Designing a minibinder for an ASCH domain protein

The surface this binder covers is mostly loops, rich in lysine and arginine, with aromatic and sulfur-containing side chains among them. It belongs to an ASCH domain-containing protein from the Terrabacteria group.

Target sequence: MKKEIFLSFRPEFFRPILYGIKKYEYRKRFCMEASTAYLYLSAPLQEVVGIMELGVPVKTRDIIDRYPQESIIHKRTQQCIDAGELFAIPIESLQLYKKPISISTIKQLEPSFHVPRCYSGIQKYKKIYAYLKKQEMYDVEFYNKHDTIYEDNFGMTCKEMELTPEFERKDAAYTNTAKYNMIRCGYVNKK

The starting binder has 65 residues and meets the target with two helices.

Starting sequence: MSEEARQELIEDIEETIRELKIVIKLIREGEYEGAIFELKNLVMKLSFFLEELEEDLEERRRRGQ

Predicted starting complex, target first:
Amino acid sequence: MKKEIFLSFRPEFFRPILYGIKKYEYRKRFCMEASTAYLYLSAPLQEVVGIMELGVPVKTRDIIDRYPQESIIHKRTQQCIDAGELFAIPIESLQLYKKPISISTIKQLEPSFHVPRCYSGIQKYKKIYAYLKKQEMYDVEFYNKHDTIYEDNFGMTCKEMELTPEFERKDAAYTNTAKYNMIRCGYVNKK
Amino acid sequence: MSEEARQELIEDIEETIRELKIVIKLIREGEYEGAIFELKNLVMKLSFFLEELEEDLEERRRRGQ
């Protein structure tokens, strides 16, 4: 049985994921298995927005030894380790719901549901799981192959990604789309 | 370990206790495949908690605390 999880994420950092720029998610703790993640964007959105396919995590301590100390990937990996981000999780694809599912809808289906601090198995919540599997989705936004490490991306922060030319092009292309609008309130007032 | 890190660990353990109660419910309902799947995930979470405490204890001993 492939692991299927409910995964919490901050909405203000979602655009690099949406645009396919963010190749890895970084966590202190994560399962060492590939997984399907139902992506929940926390307050102020409080909505499940889509499904990510996640690859087998890589331990950041295993990566740092592969690169010279002066390289940017070594320096970024060391910063991850220092921050306690011991796992880099490949983001292999993203598929969005046409209508995000609010936390209130989820709690109506399962009043005992609690939003996990990081991730939790979703299959144990039978009504939520069945509901999420039936909702209409857009086509897949992107596919990433993780045959080799994305060296220029690895350990890059969302703030750094937002300063790239690729982000600027994608942000312009997504502006005023339904997909963009569903995340707008999550980051528009961040300042 | 900072106070913030300690509180975060406690909250994560409390969440794990709630998830264990769901595993008990699954067992009672005869949902054994689901219960095993969730329990495997929780064993992994517990091992992370243990490692964090062991690392903190070792660090304190090196500092003489």

All structures and binding effects here are computed, and none is measured in a laboratory. Every mutation is in the binder, and each variant is built on and compared with the current lead, initially the starting design.

1. Q: What does E15R/E38A/F48I do? A: It is predicted to diminish binding. In the lead, E15 lies against target P116 and R117, E38 pairs with target K124, and F48 rests on target R29 and F87. The variant cannot be placed reliably, and no single mutation can be blamed.

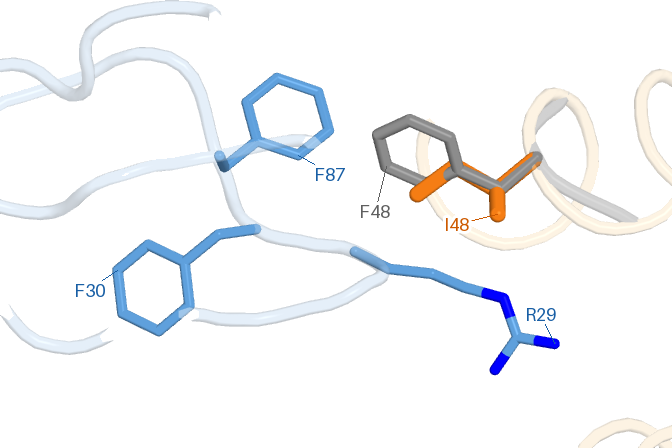
F48I near target R29, F30 and F87, overlaid on the earlier pose, with the old side chain gray, the new one orange and target residues blue. The close-ups each come from a single predicted structure, whose polar contacts are dashed; a bond that most other predictions lack is treated as absent in the text.

2. Q: How does G34N, in helix 2, fare? A: Computed binding is about unchanged. The glycine has no steady target contact to lose, and the asparagine's contacts are uncertain. The lead stays.

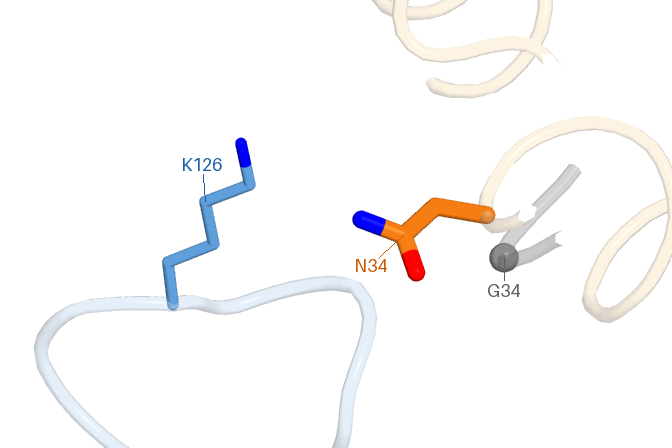
G34N with target K126.

3. Q: What about E19L, in helix 1? A: Predicted affinity falls. E19 hydrogen-bonds to target S120 and forms a salt bridge with target K124. No dependable pose emerges, but leucine can make neither interaction, which probably explains the loss.

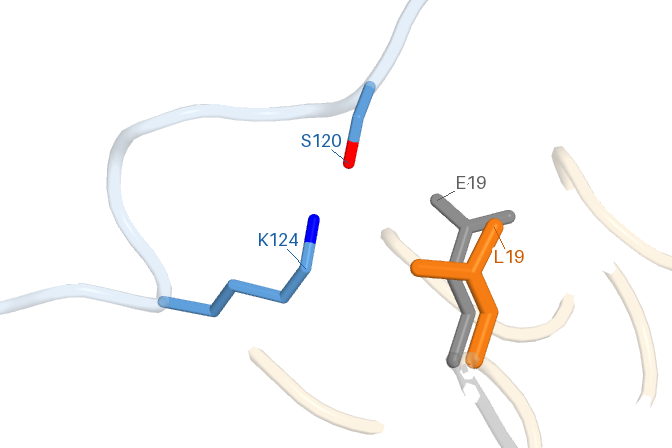
E19L with target S120 and K124.

4. Q: What follows from E8K? A: Computed binding goes down. E8 forms a salt bridge with target K28. The variant's placement is unclear, though reversing the charge plausibly turns attraction into repulsion.

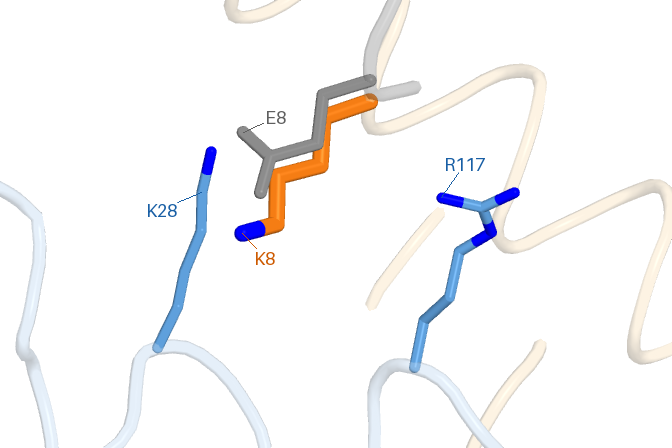
E8K with target K28 and R117.

5. Q: How does E19Y/E29K/E33D compare? A: It is less likely to bind, by the model. Binder E29 has no steady contact and E33 only grazes target M1, while E19 holds target S120 and K124. Losing that charge is a reasonable suspect, but the mutations come together and the pose is unresolved.

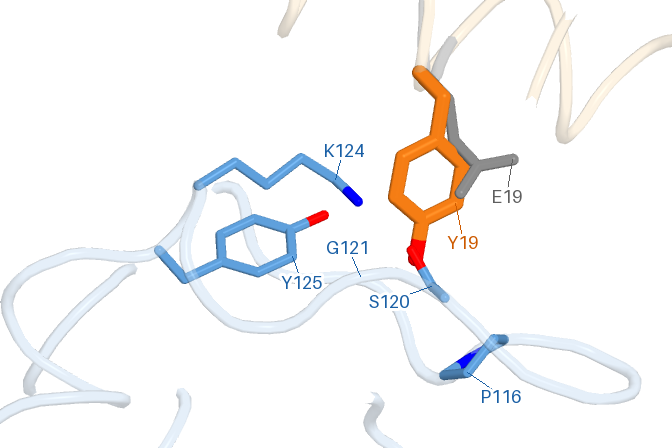
E19Y, overlaid on the earlier pose, with target P116, S120, G121, K124 and Y125.

6. Q: And D12F/E19Y/E33D? A: The predicted effect is negative, with no trustworthy pose. Besides replacing E19, this variant removes D12, which pairs with target R29 and R117. Aromatic rings may be poor substitutes for acids facing such basic residues.

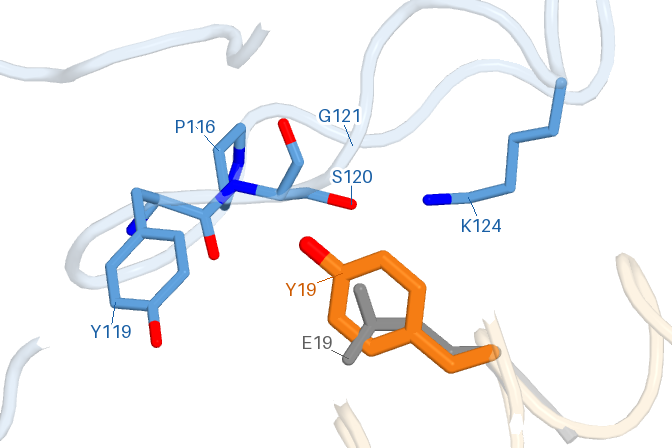
E19Y, overlaid on the earlier pose, with target P116, Y119, S120, G121 and K124.

7. Q: What does E33R do? A: Predicted affinity holds roughly level. E33 merely brushes target M1, so its charge may matter little here, although the arginine's position is uncertain. The starting design remains the lead.

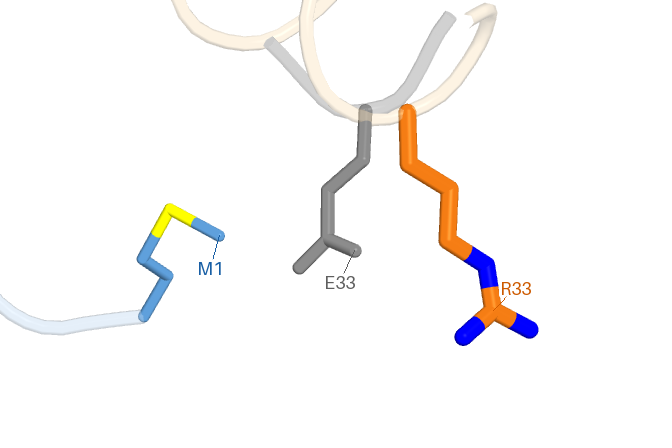
E33R with target M1.

8. Q: How does K45M, in helix 2, fare? A: It is predicted to boost binding greatly. The lysine lies against target Y119 and hydrogen-bonds to its backbone, whereas methionine packs against target R29. Binder D12 also gains packing on R29, and binder M44 and F48 reach target F30. A flexible, uncharged chain probably suits this basic neighborhood better. This becomes the current lead.

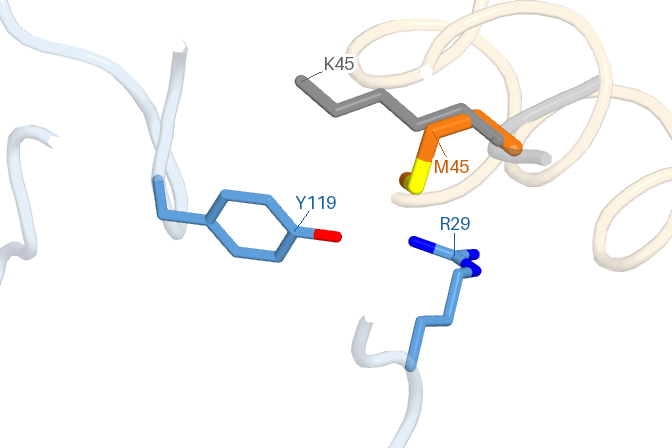
K45M with target R29 and Y119.

9. Q: What comes of E11D/E38F/M45V? A: Computed binding goes down sharply, and no pose is convincing. The variant shortens the acid paired with target R117, removes an acid paired with target K124, and shortens the side chain against target R29. Any of these could contribute.

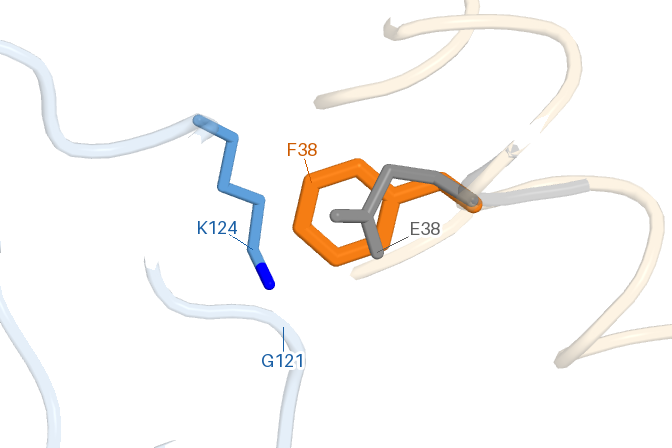
E38F, overlaid on the earlier pose, with target G121 and K124.

10. Q: What about E15D, in helix 1? A: Predicted affinity rises. Aspartate gives up packing on target P116 but keeps the packing and backbone hydrogen bond with target R117. Binder R18, N41 and M45 gain packing on target H114, Y119 and C118 respectively, while F48 leaves target F30. The shorter acid may let the helices settle more snugly. The lead now carries E15D/K45M.

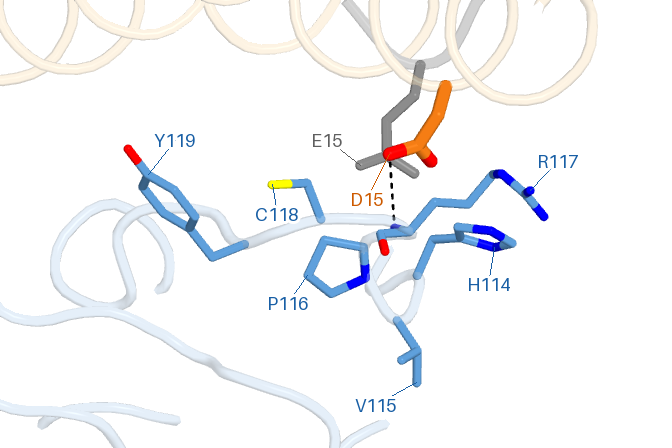
E15D with the target loop from H114 to Y119.

11. Q: How does R18D/L20I/A35G compare? A: The predicted effect is strongly negative. Of these binder residues, only R18 steadily contacts the target, packing and hydrogen-bonding with its H114. Aspartate may fall short, and glycine may loosen helix 2, but without a credible pose both are guesses.

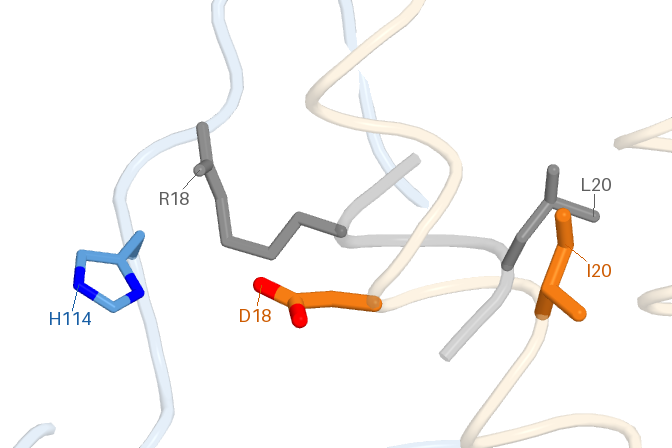
R18D and L20I with target H114.

12. Q: What does F48E do? A: The variant is far less likely to bind, by the model, and its placement is uncertain. F48 lies against target R29 and F87. Even beside an arginine, an acid seems unable to replace the ring's broad nonpolar surface.

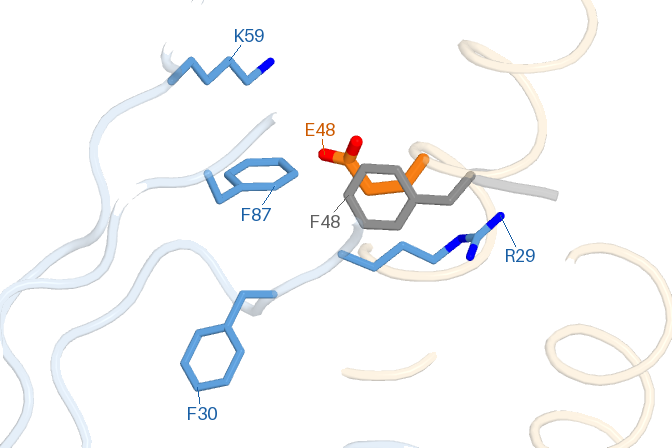
F48E with target R29, F30, K59 and F87.

13. Q: How does M44F fare? A: Predicted affinity falls steeply. Phenylalanine touches target F30 and C31 just as methionine does, and binder E19 even gains hydrogen bonds to target H114 and S120. The contacts do not explain the drop, though a rigid ring may fit less comfortably.

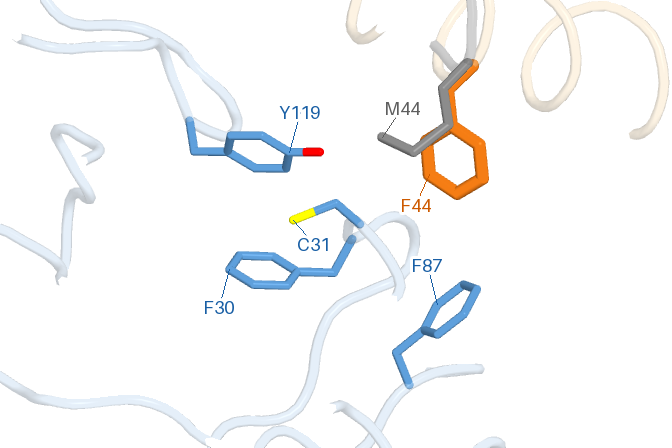
M44F with target F30, C31, F87 and Y119.

14. Q: What follows from E38N? A: Computed binding goes down substantially. Asparagine still touches target K124, but loses glutamate's salt bridge to it and the hydrogen bond to the backbone of target G121. New packing between binder E31 and target K126 apparently fails to compensate.

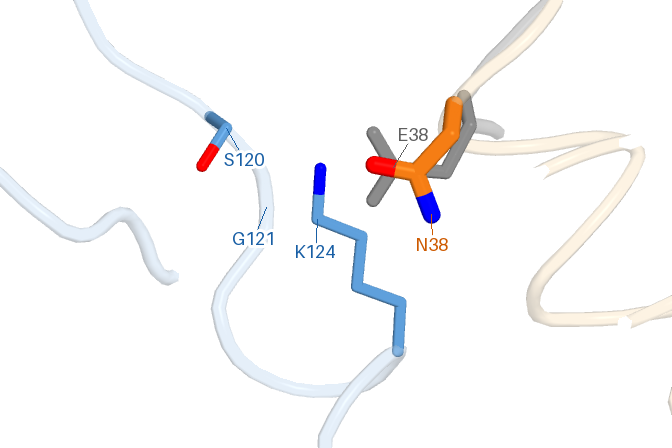
E38N with target S120, G121 and K124.

15. Q: And G34N/E38N/N41D? A: The predicted effect is strongly positive. N34 packs against target K124 where glycine made no steady contact, and N38 hydrogen-bonds to that lysine in place of the salt bridge. D41 keeps asparagine's packing and hydrogen bond with target Y119 and adds a salt bridge to target K3. Binder E33 and F37 gain packing on target M1, and E19 bonds to target S120.

Alone, G34N is predicted to be neutral on the starting design and E38N harmful on this lead. The new acid may offset the lost one, but N41D is never tried separately, so the credit goes to the combination. All three mutations join the lead.

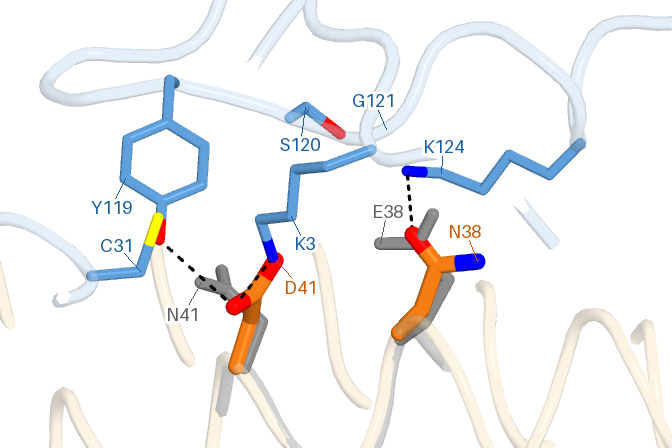
E38N and N41D with target K3, C31, Y119, S120, G121 and K124.

16. Q: What about M45Q? A: It is predicted to diminish binding severely. Methionine packs against target R29, C118 and Y119, while glutamine offers only a hydrogen bond to Y119. As with the original lysine, a polar tip seems less useful here than nonpolar packing.

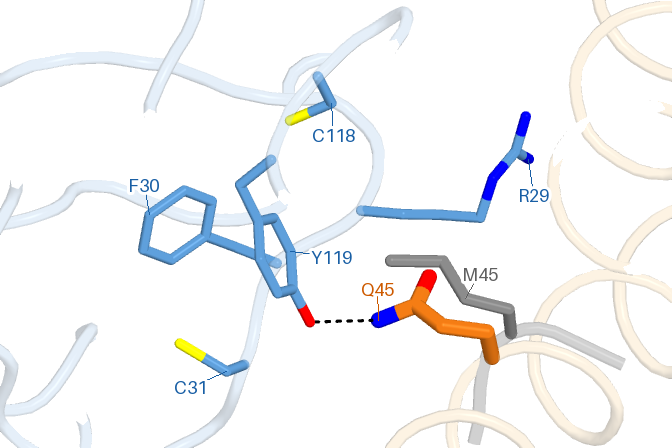
M45Q with target R29, F30, C31, C118 and Y119.

17. Q: How does E19N/N34Q/M44V compare? A: Predicted affinity falls a long way. N19 only skims target S120 and K124, Q34 shifts from target K124 to Q123, and V44 leaves target F30 and C31. Binder F48 regains F30, but packing on target M1 and the hydrogen bond from binder D41 to target Y119 disappear. The damage could be shared.

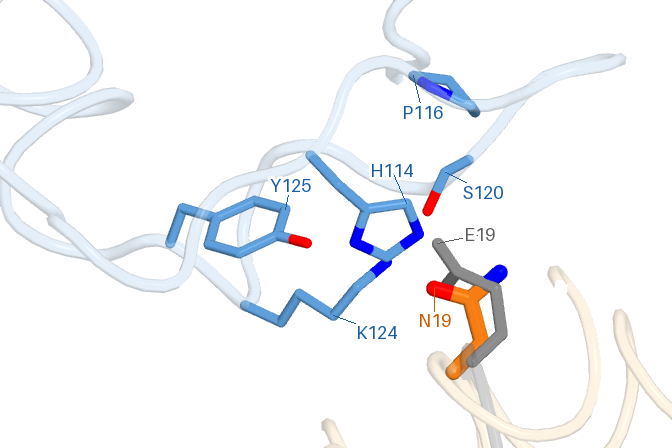
E19N with target H114, P116, S120, K124 and Y125.

18. Q: What does M44V do alone? A: Computed binding goes down markedly. Valine makes no steady contact where methionine reaches target F30 and C31, and binder D41 again loses its hydrogen bond to target Y119. Taken with M44F, this suggests the position needs both reach and flexibility.

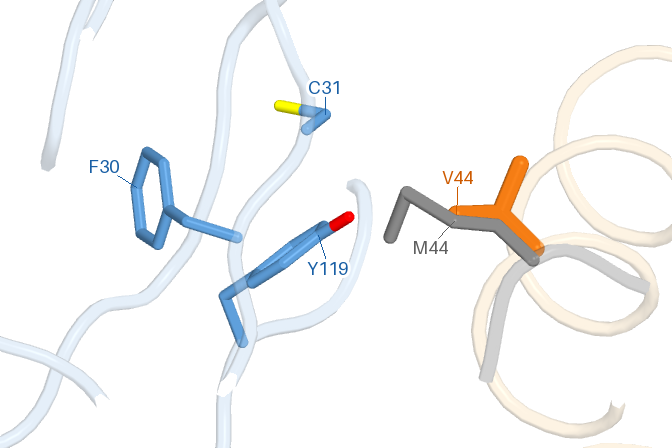
M44V with target F30, C31 and Y119.

The best design overall is variant 15, which carries E15D/G34N/E38N/N41D/K45M. It has a confidently modelled interface and is predicted to bind far better than the start.

Final sequence: MSEEARQELIEDIEDTIRELKIVIKLIREGEYENAIFNLKDLVMMLSFFLEELEEDLEERRRRGQ

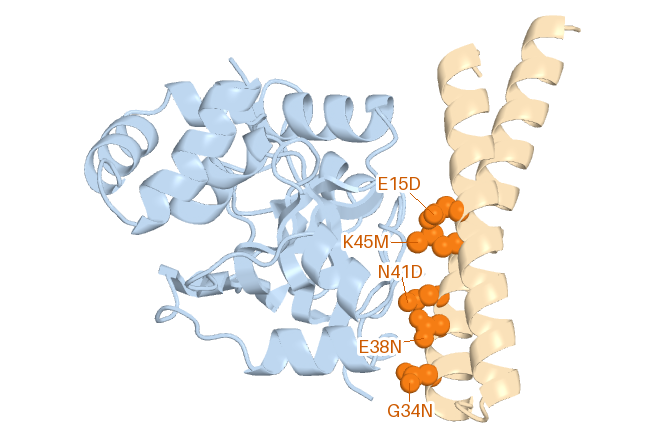
The final complex, with the target pale blue, the binder pale orange and side chains that differ from the start as orange spheres.

For this target, the predictions favor acids around a nonpolar core. On helix 1, binder E11, D12 and the short D15 engage target R117, with D12 also pairing with target R29. Binder E19 bridges target S120 and K124, and R18 rests on target H114.

On helix 2, they favor flexible methionines at 44 and 45 and a ring at 48, covering target R29, F30, C31, F87, C118 and Y119. Binder N34, N38 and D41 are favored as a set, meeting target K124, Y119 and K3. Binder E31, E52 and E55 add salt bridges to target K126, R29 and R61, though these go untested.

The predictions argue against lysine at 8, removing the acid at 19, valine or phenylalanine at 44, polar tips at 45, an acid at 48, and E38N without its partners.